The target was a DUF6980 domain-containing protein from Frankineae bacterium MT45, or possibly one domain of it. The site, approached here by a nanobody, combined an acid-rich helix and loop with a neighbouring stretch of strand and loop that offered exposed backbone and small hydrophobic side chains.

Target sequence: MSDEPPHMCEGMARALADLDVPVLYFDRFREYSIRVEDGGSASLAIEYCPFCGIELPSSLRVQWFDRLDQLGLEPESSALPLDLRTGAWWRRPPEPSGR

Starting nanobody: QVQLVESGGGLVQAGGSLKVSCAASGRTKYIEIMAWFRQAPGKEREFVSGISKDGRTDYADSVKGRFTISRDNTKNTVSLQMDSLKPEDTAVYYCAASLGNFYNLDRENRYNYWGQGTQVTVSS

The predicted pose of the binder on its target:
């Protein structure tokens, strides 16, 4: 529940649960997209929910890379903190000192 | 962070050619797509051409067949060769980049890094 996509209307929830429907959500970056079936890895990012029409939360991809710059890490580093491998990094409030 | 610097703009006669270039610096390894946009005085900024890291390209209809985009991933540069220039091509040309591999290269809001622009002026 706490790890659910930030927008989950009935239509979006059905689409994300259905492997035959090409609507995707990538939690690390908080990004919604449509799968492109050309054999490549490009995606069609969407800004509005196609089912209920609301504006979706913005992508955090730039912020994620900014965080890696602050840590001096590459995306593929084995030292990448676990919370940066999922959406945990953007769901948490700023860490208190010492914990 | 990514910084983009355009060069190569200038004044050219109609029918002539010009090449603009964009050098990227900073976290360039993760730039997935790059594009050229342009803005003429009093007009909205518009897509000109884009290119992905793996070489997929797109062009605005108004420039197809006259403009050629190219990208050197080793030098982290993107270039736009502009042939058969017309007065309506007069604009500030902006280089843009994104860290996401987005299929539609023409969506302005997918580009988070922008250069300062270079002026291209085509005289009649």
């Amino acid at each position: 529940m706490s790890d659910e996509p930030p927008h989950m209307c009935e239509g979006m929830a059905r689409a994300l649960a259905d492997l035959d429907v090409p609507v995707l959500y990538f939690d690390r970056f908080r990004e919604y997209s449509i799968r492109v079936e050309d054999g490549g890895s490009a995606s069609l990012a969407i800004e509005y929910c196609p089912f209920c029409g609301i504006e979706l939360p913005s992508s955090l991809r730039v912020q994620w890379f900014d965080r890696l710059d602050q840590l001096g890490l590459e995306p593929e580093s084995s030292a990448l903190p676990l919370d940066l491998r999922t959406g945990a990094w953007w769901r948490r409030p700023p860490e208190p000192s010492g914990r | 962070q990514v910084q983009l610097v355009e060069s190569g703009g200038g004044l050219v006669q109609a029918g002539g050619s010009l090449k603009v270039s964009c050098a990227a610096s900073g976290r360039t390894k993760y730039i997935e797509i790059m594009a050229w946009f342009r803005q003429a005085p009093g007009k909205e900024r518009e897509f000109v051409s884009g290119i992905s890291k793996d070489g997929r390209t797109d062009y605005a209809d108004s420039v197809k067949g006259r403009f050629t985009i190219s990208r050197d991933n080793t030098k982290n540069t993107v270039s736009l060769q502009m042939d058969s220039l017309k007065p309506e091509d007069t604009a500030v040309y902006y280089c843009a980049a994104s860290l996401g591999n987005f299929y539609n290269l023409d969506r302005e809001n997918r580009y988070n890094y922008w250069g300062q622009g270079t002026q291209v002026t085509v005289s009649s």

Residues are numbered sequentially along each chain, not by an antibody scheme. Nothing was measured in a laboratory: the structures were predicted, and each outcome was judged by a computed interface score.

At the start, the nanobody's CDR1 faced the target's Phe65 and nearby acids, while CDR3 reached from the helix at Arg61 across the loop running from Ser41 to Glu47. Each design was made from, and compared with, the best design so far.

The first design put aspartate in place of Leu99 in CDR3 and was predicted to bind far worse. The leucine had rested against the target's Arg61 and Phe65, and without it the model found no reliable binding arrangement. A short, charged side chain probably made a poor partner for the phenyl ring, even with an arginine nearby.

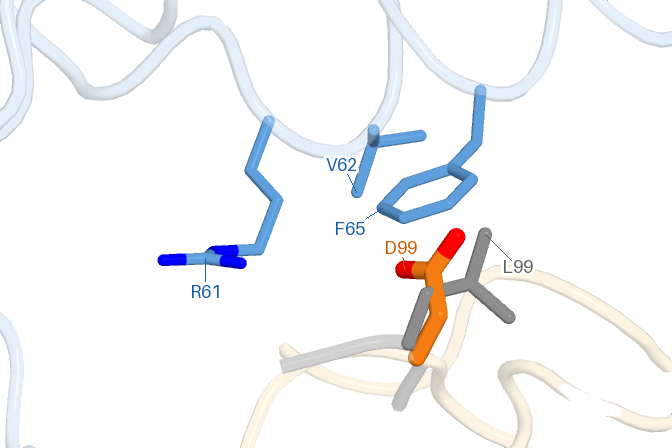
Aspartate in place of Leu99 near the target's Arg61, Val62 and Phe65; in close-ups the old side chain is gray, the new one orange and the target's residues blue. The close-ups each come from a single predicted structure, whose polar contacts are dashed; only those that persist from model to model count as bonds in the text.

Tyrosine in place of Leu99, aspartate in place of Asn101 and glutamate in place of Tyr103 were together far inferior by the score, leaving the complex uncertain. The original CDR3 residues 101 and 103 had both formed backbone hydrogen bonds with the target's Ser43, and Tyr103 had covered its Val36, Ala42 and Leu44. Glutamate would cover that greasy patch poorly, though no mutation was isolated.

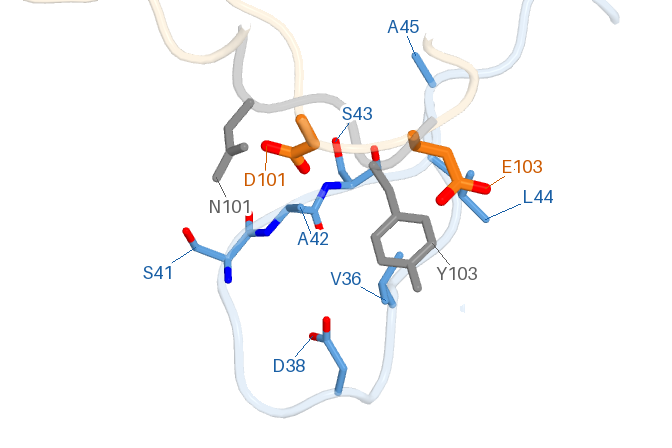
Glu103 and Asp101, laid onto the earlier pose, near the target's Val36 and Ser41 to Ala45.

Phenylalanine in place of Tyr30 in CDR1 was expected to hurt greatly. The tyrosine had lain against the target's Phe65 and Pro75 and hydrogen-bonded to Glu74 and Glu76. Removing only its hydroxyl left no dependable pose, suggesting that the polar bonding mattered along with the ring.

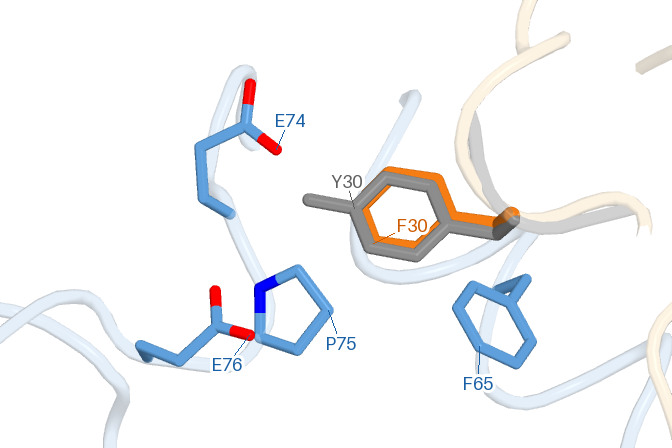
Phenylalanine in place of Tyr30, with the target's Phe65, Glu74, Pro75 and Glu76.

A design with glutamine in place of Glu32 in CDR1, aspartate in place of Asn101 and leucine in place of Tyr103 was predicted to bind much worse and could not be placed reliably. The nanobody's Glu32 had made no lasting contact. Leucine may have been too small for the patch under Tyr103, but the mutations could not be separated.

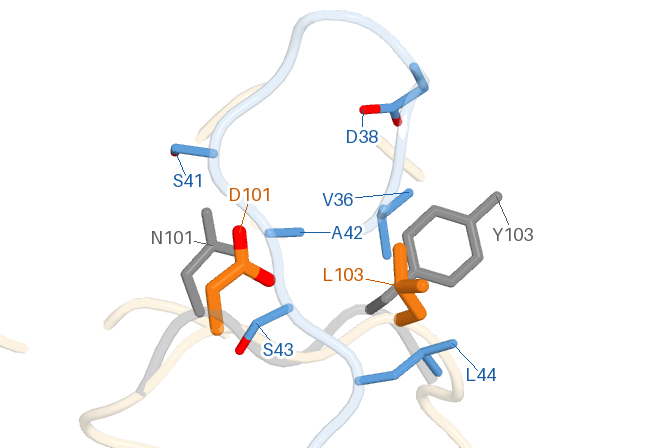
Leu103 and Asp101, laid onto the earlier pose, near the target's Val36, Ala42, Ser43 and Leu44.

Arginine in place of Gly100, aspartate in place of Asn101 and histidine in place of Asn112, all in CDR3, were superior by the score and were carried forward. Glycine had only grazed the target's Arg61. Arginine lay along Glu31, Ala45 and Arg61, formed a salt bridge with Glu31 and hydrogen-bonded to the backbone of Tyr32, plausibly outweighing repulsion from Arg61. The nanobody's Asp101 and His112 kept their predecessors' contacts, including a hydrogen bond to the target's Ser41 and packing on its Val62, respectively. Arginine was thus the likeliest contributor, though not a proven one.

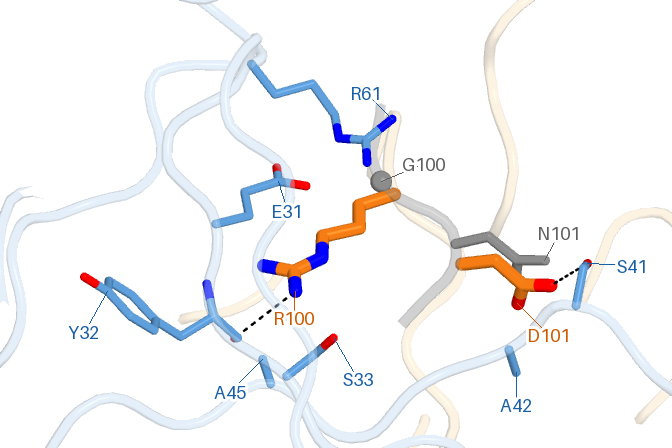
Arg100 and Asp101 with the target's Glu31, Tyr32, Ser41, Ala42, Ala45 and Arg61.

Tyrosine in place of Arg56 in CDR2 was far inferior by the score, with no trustworthy complex. The arginine had merely brushed the target's Ala42, so its contacts did not explain the loss.

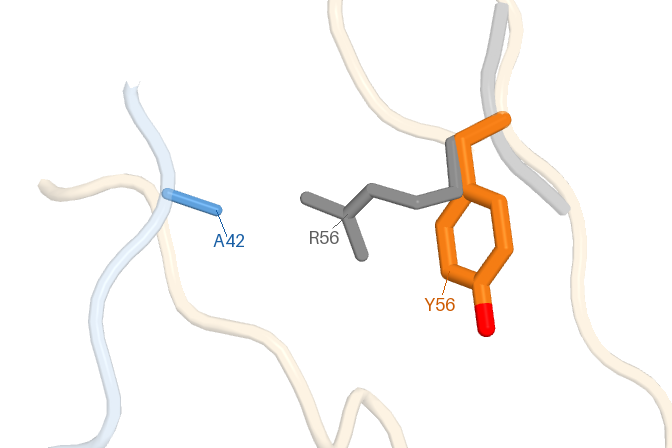
Tyrosine in place of Arg56, laid onto the earlier pose, beside the target's Ala42.

Proline in place of Leu99, tryptophan in place of Tyr103 and lysine in place of Asn109 were together expected to hurt badly. The resulting pose was uncertain. Proline could have distorted CDR3 and tryptophan crowded the target's Val36 and Leu44, while Asn109's hydrogen bond to the target's Glu47 was also at stake.

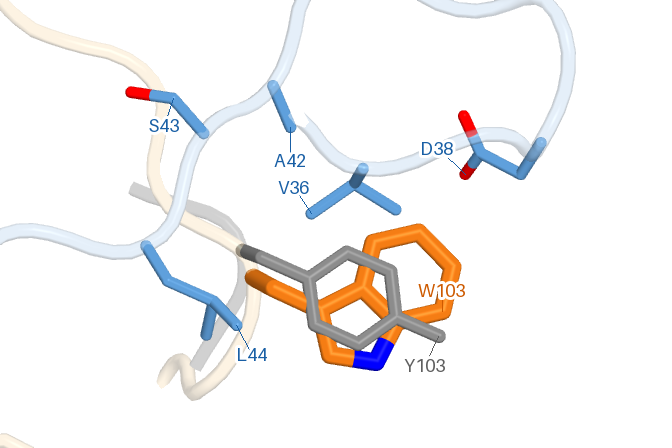
Tryptophan in place of Tyr103, laid onto the earlier pose, near the target's Val36, Ala42 and Leu44.

With arginine in place of Tyr113, at the end of CDR3, predicted binding was far worse and the placement doubtful. The tyrosine had hardly met the target's Val62. Contacts offered no explanation, although the ring may have supported the loop's shape.

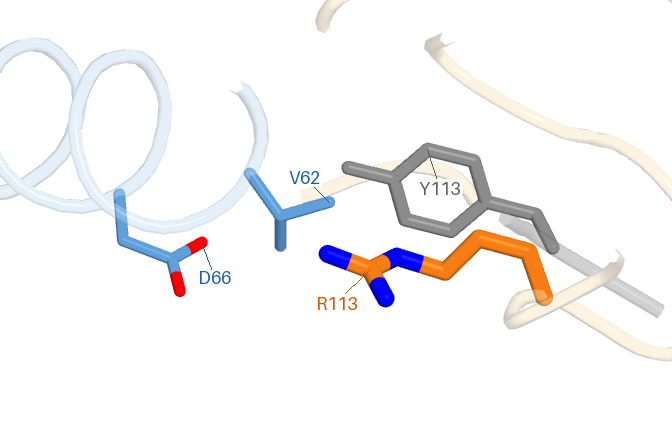
Arginine in place of Tyr113 near the target's Val62 and Asp66.

Tyrosine in place of Arg27, aspartate in place of Lys29 and isoleucine in place of Tyr103 made a design far inferior by the score, without a settled pose. In CDR1, Arg27 had formed salt bridges with the target's Asp69 and Glu74, and Lys29 with Glu76. Stripping both positive charges and adding an acid probably suited this acidic surface poorly, though isoleucine may have contributed.

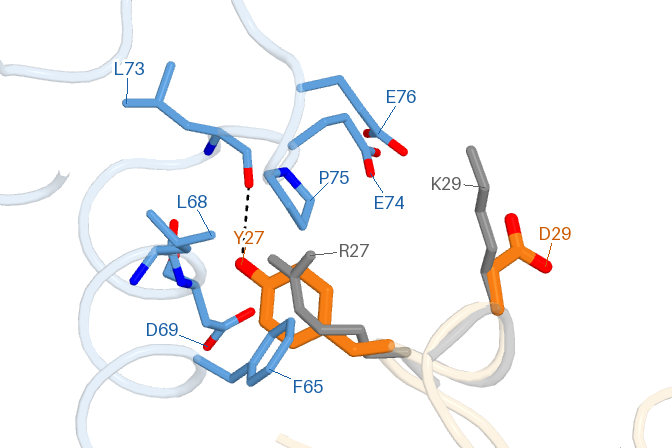
Tyr27 and Asp29 near the target's Phe65, Asp69, Glu74 and Glu76.

Phenylalanine in place of Tyr30, asparagine in place of Asp101 and glutamine in place of His112 were predicted to bind much worse, and the model could not position the nanobody with confidence. Asparagine had already been accommodated at position 101, whereas losing Tyr30's hydroxyl had been damaging alone and could again have sufficed.

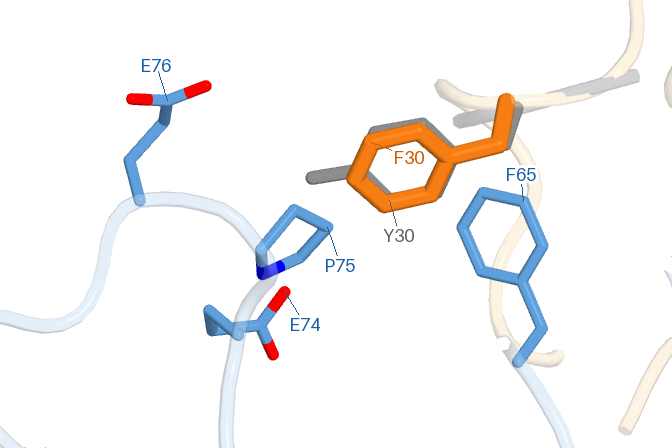
Phenylalanine in place of Tyr30 beside the target's Phe65 and Glu74 to Glu76.

Alanine in place of Leu99 was expected to hurt severely and gave no reliable complex. Since alanine added no charge, the result suggested that the target's Arg61 and Phe65 needed enough hydrophobic bulk against them, which neither alanine nor aspartate supplied.

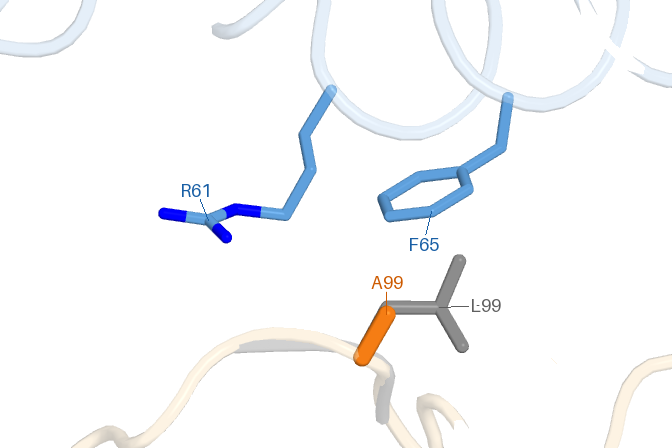
Alanine in place of Leu99, laid onto the earlier pose, with the target's Arg61 and Phe65.

Arginine in place of Tyr103, aspartate in place of Asn109 and valine in place of Arg110 were inferior by the score. Arg103 gained a salt bridge with the target's Asp38 but no longer packed against Ala42. Asp109 set a negative charge beside the target's Glu47, and Val110 gave up arginine's contacts with Ala45 and Glu47. The nanobody's Arg100 also lost its hold on the target's Tyr32 and Ala45. Any of these changes could have outweighed the new ion pair.

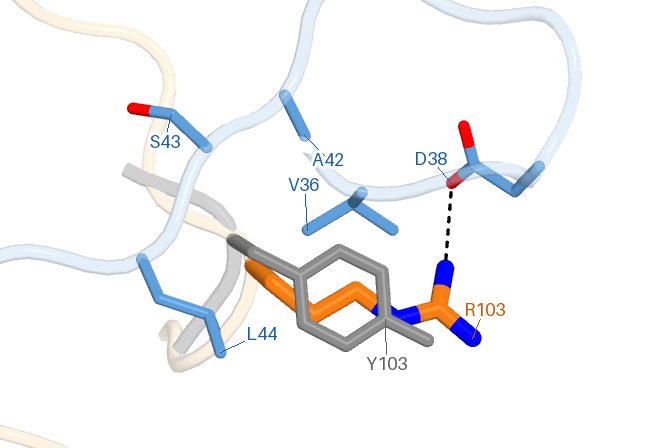
Arginine in place of Tyr103 with the target's Val36, Asp38, Ala42, Ser43 and Leu44.

Arginine in place of Tyr30, phenylalanine in place of Leu99 and tryptophan in place of Tyr103 were predicted to bind far worse, with the pose unresolved. Three packing residues changed at once, two of them against the target's Phe65. Larger side chains evidently did not guarantee a better fit.

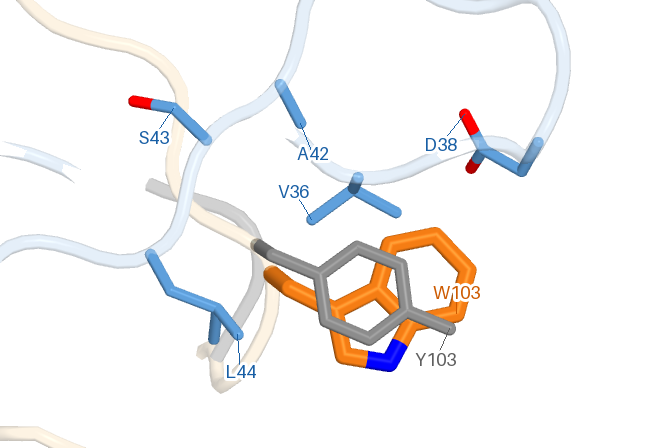
Tryptophan in place of Tyr103, laid onto the earlier pose, beside the target's Val36, Asp38 and Leu44.

Tyrosine in place of Arg110 in CDR3 was far superior by the score and joined the best design so far. The contacts did not explain this. Arginine had formed a salt bridge with the target's Glu47 and a hydrogen bond to the backbone of Ala45, whereas tyrosine only skimmed Ala45, and the nanobody's Arg100 stopped packing there too. An effect on loop shape was one possibility.

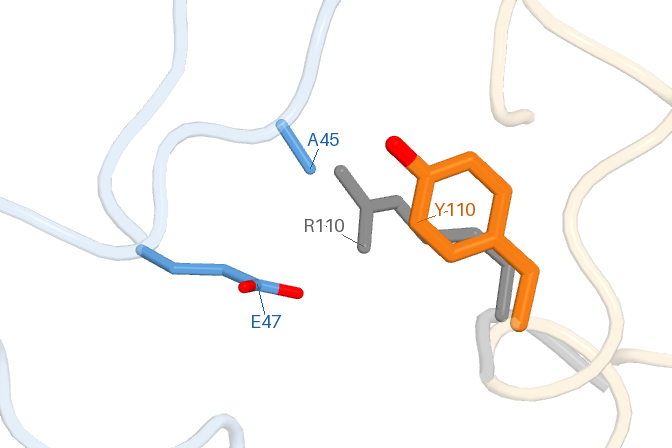
Tyrosine in place of Arg110 with the target's Ala45 and Glu47.

Lysine in place of Tyr30, tryptophan in place of Arg100 and glutamate in place of Asp101 were expected to hurt greatly and left no convincing pose. The design removed the ring against the target's Phe65 and Pro75 and the charge paired with Glu31, and lengthened the side chain beside Ser41. Their separate costs remained unknown.

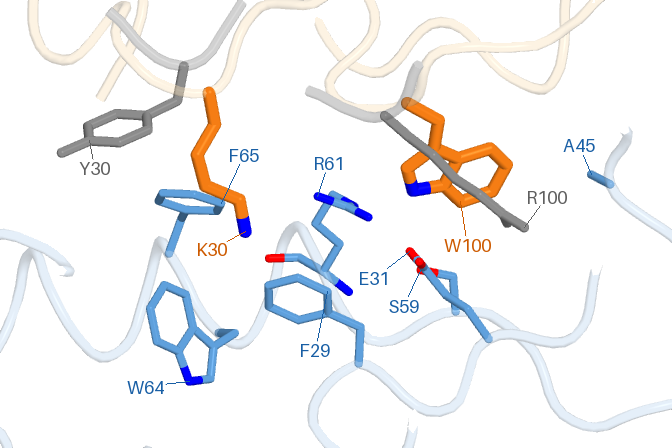
Lys30 and Trp100, laid onto the earlier pose, near the target's Glu31, Arg61, Trp64 and Phe65.

Lysine in place of Asn109, taken alone, was about equal by the score and was not kept. A hydrogen bond to the target's Glu47 became a salt bridge with some packing. Exposed ion pairs often gain little over their interactions with water, which may have applied here.

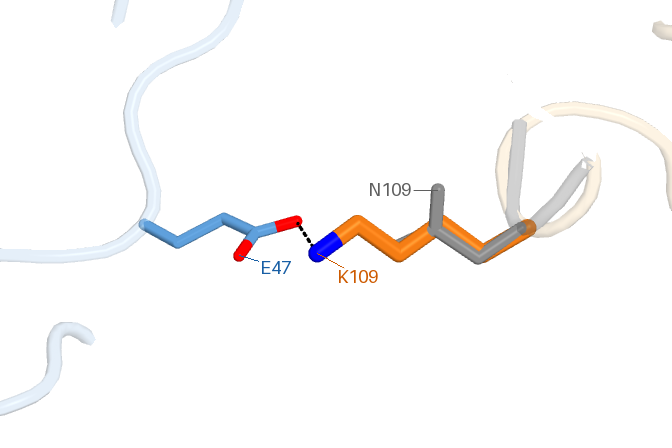
Lysine in place of Asn109 beside the target's Glu47.

Tyrosine in place of Phe102, glutamate in place of Asn104 and lysine in place of Asn109, all in CDR3, were predicted to bind better and were carried forward. Tyr102 stayed against the target's Ala45, Glu104 packed against Leu44 where asparagine had scarcely reached it, and Lys109 paired with Glu47. Because lysine alone had been neutral, the gain probably involved one or both of the other mutations.

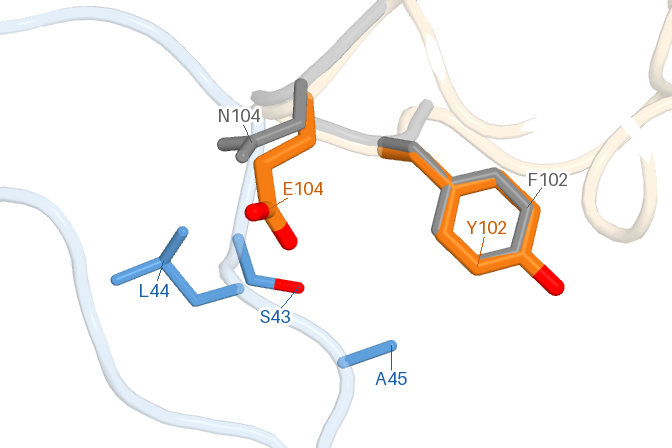
Tyr102 and Glu104 with the target's Ser43, Leu44 and Ala45.

Leucine in place of His112 was inferior by the score. Both side chains touched the target's Val62, while the nanobody's Arg27 shifted its packing from the target's Asp69 to Phe65. These small changes gave no clear reason, but greater hydrophobicity alone did not help.

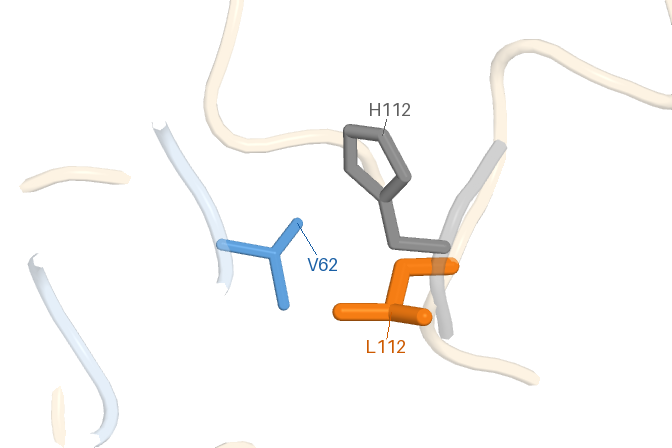
Leucine in place of His112 beside the target's Val62.

Glutamate in place of Arg100 was predicted to bind far worse. It formed a salt bridge with the target's Arg61, but lost the hydrogen bond to Tyr32's backbone and faced Glu31 with a like charge. Between the two opposing charges, satisfying Glu31 and the backbone appeared to matter more.

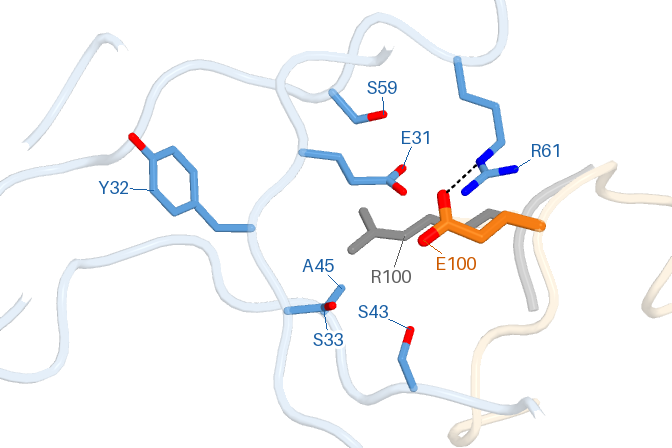
Glutamate in place of Arg100 with the target's Glu31, Tyr32, Ala45 and Arg61.

The best design overall carried Arg100, Asp101, Tyr102, Glu104, Lys109, Tyr110 and His112. It was far superior to the start by the score, with a confidently predicted interface.

Final nanobody: QVQLVESGGGLVQAGGSLKVSCAASGRTKYIEIMAWFRQAPGKEREFVSGISKDGRTDYADSVKGRFTISRDNTKNTVSLQMDSLKPEDTAVYYCAASLRDYYELDREKYYHYWGQGTQVTVSS

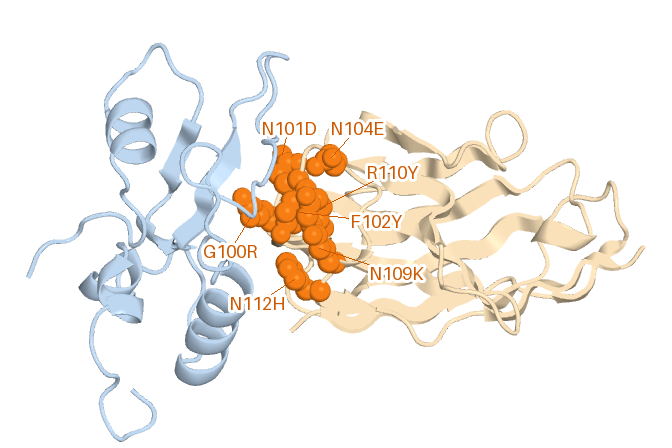
The final complex, with the target pale blue, the nanobody pale orange and the side chains that differ from the start as orange spheres.

The predictions favored a binder that covered the target's Phe65 with Leu99 and Tyr30, keeping leucine's bulk and tyrosine's hydroxyl. They favored arginine at binder position 100, reaching the target's Glu31 and the backbone of Tyr32. Less directly, they supported positive residues at 27 and 29 opposite the target's Asp69, Glu74 and Glu76, and backbone pairing with its Ser43 through a short polar residue at 101 and a tyrosine at 103 covering Val36, Ala42 and Leu44. Tyrosine was preferred to arginine at 110, and histidine to leucine at 112. The changes to avoid were a small or acidic residue at 99, an acid at 100, and casual replacement of Arg56 or Tyr113, whose slight contacts understated their predicted importance. Extra salt bridges, particularly to the target's Glu47, were no dependable route to better predicted binding.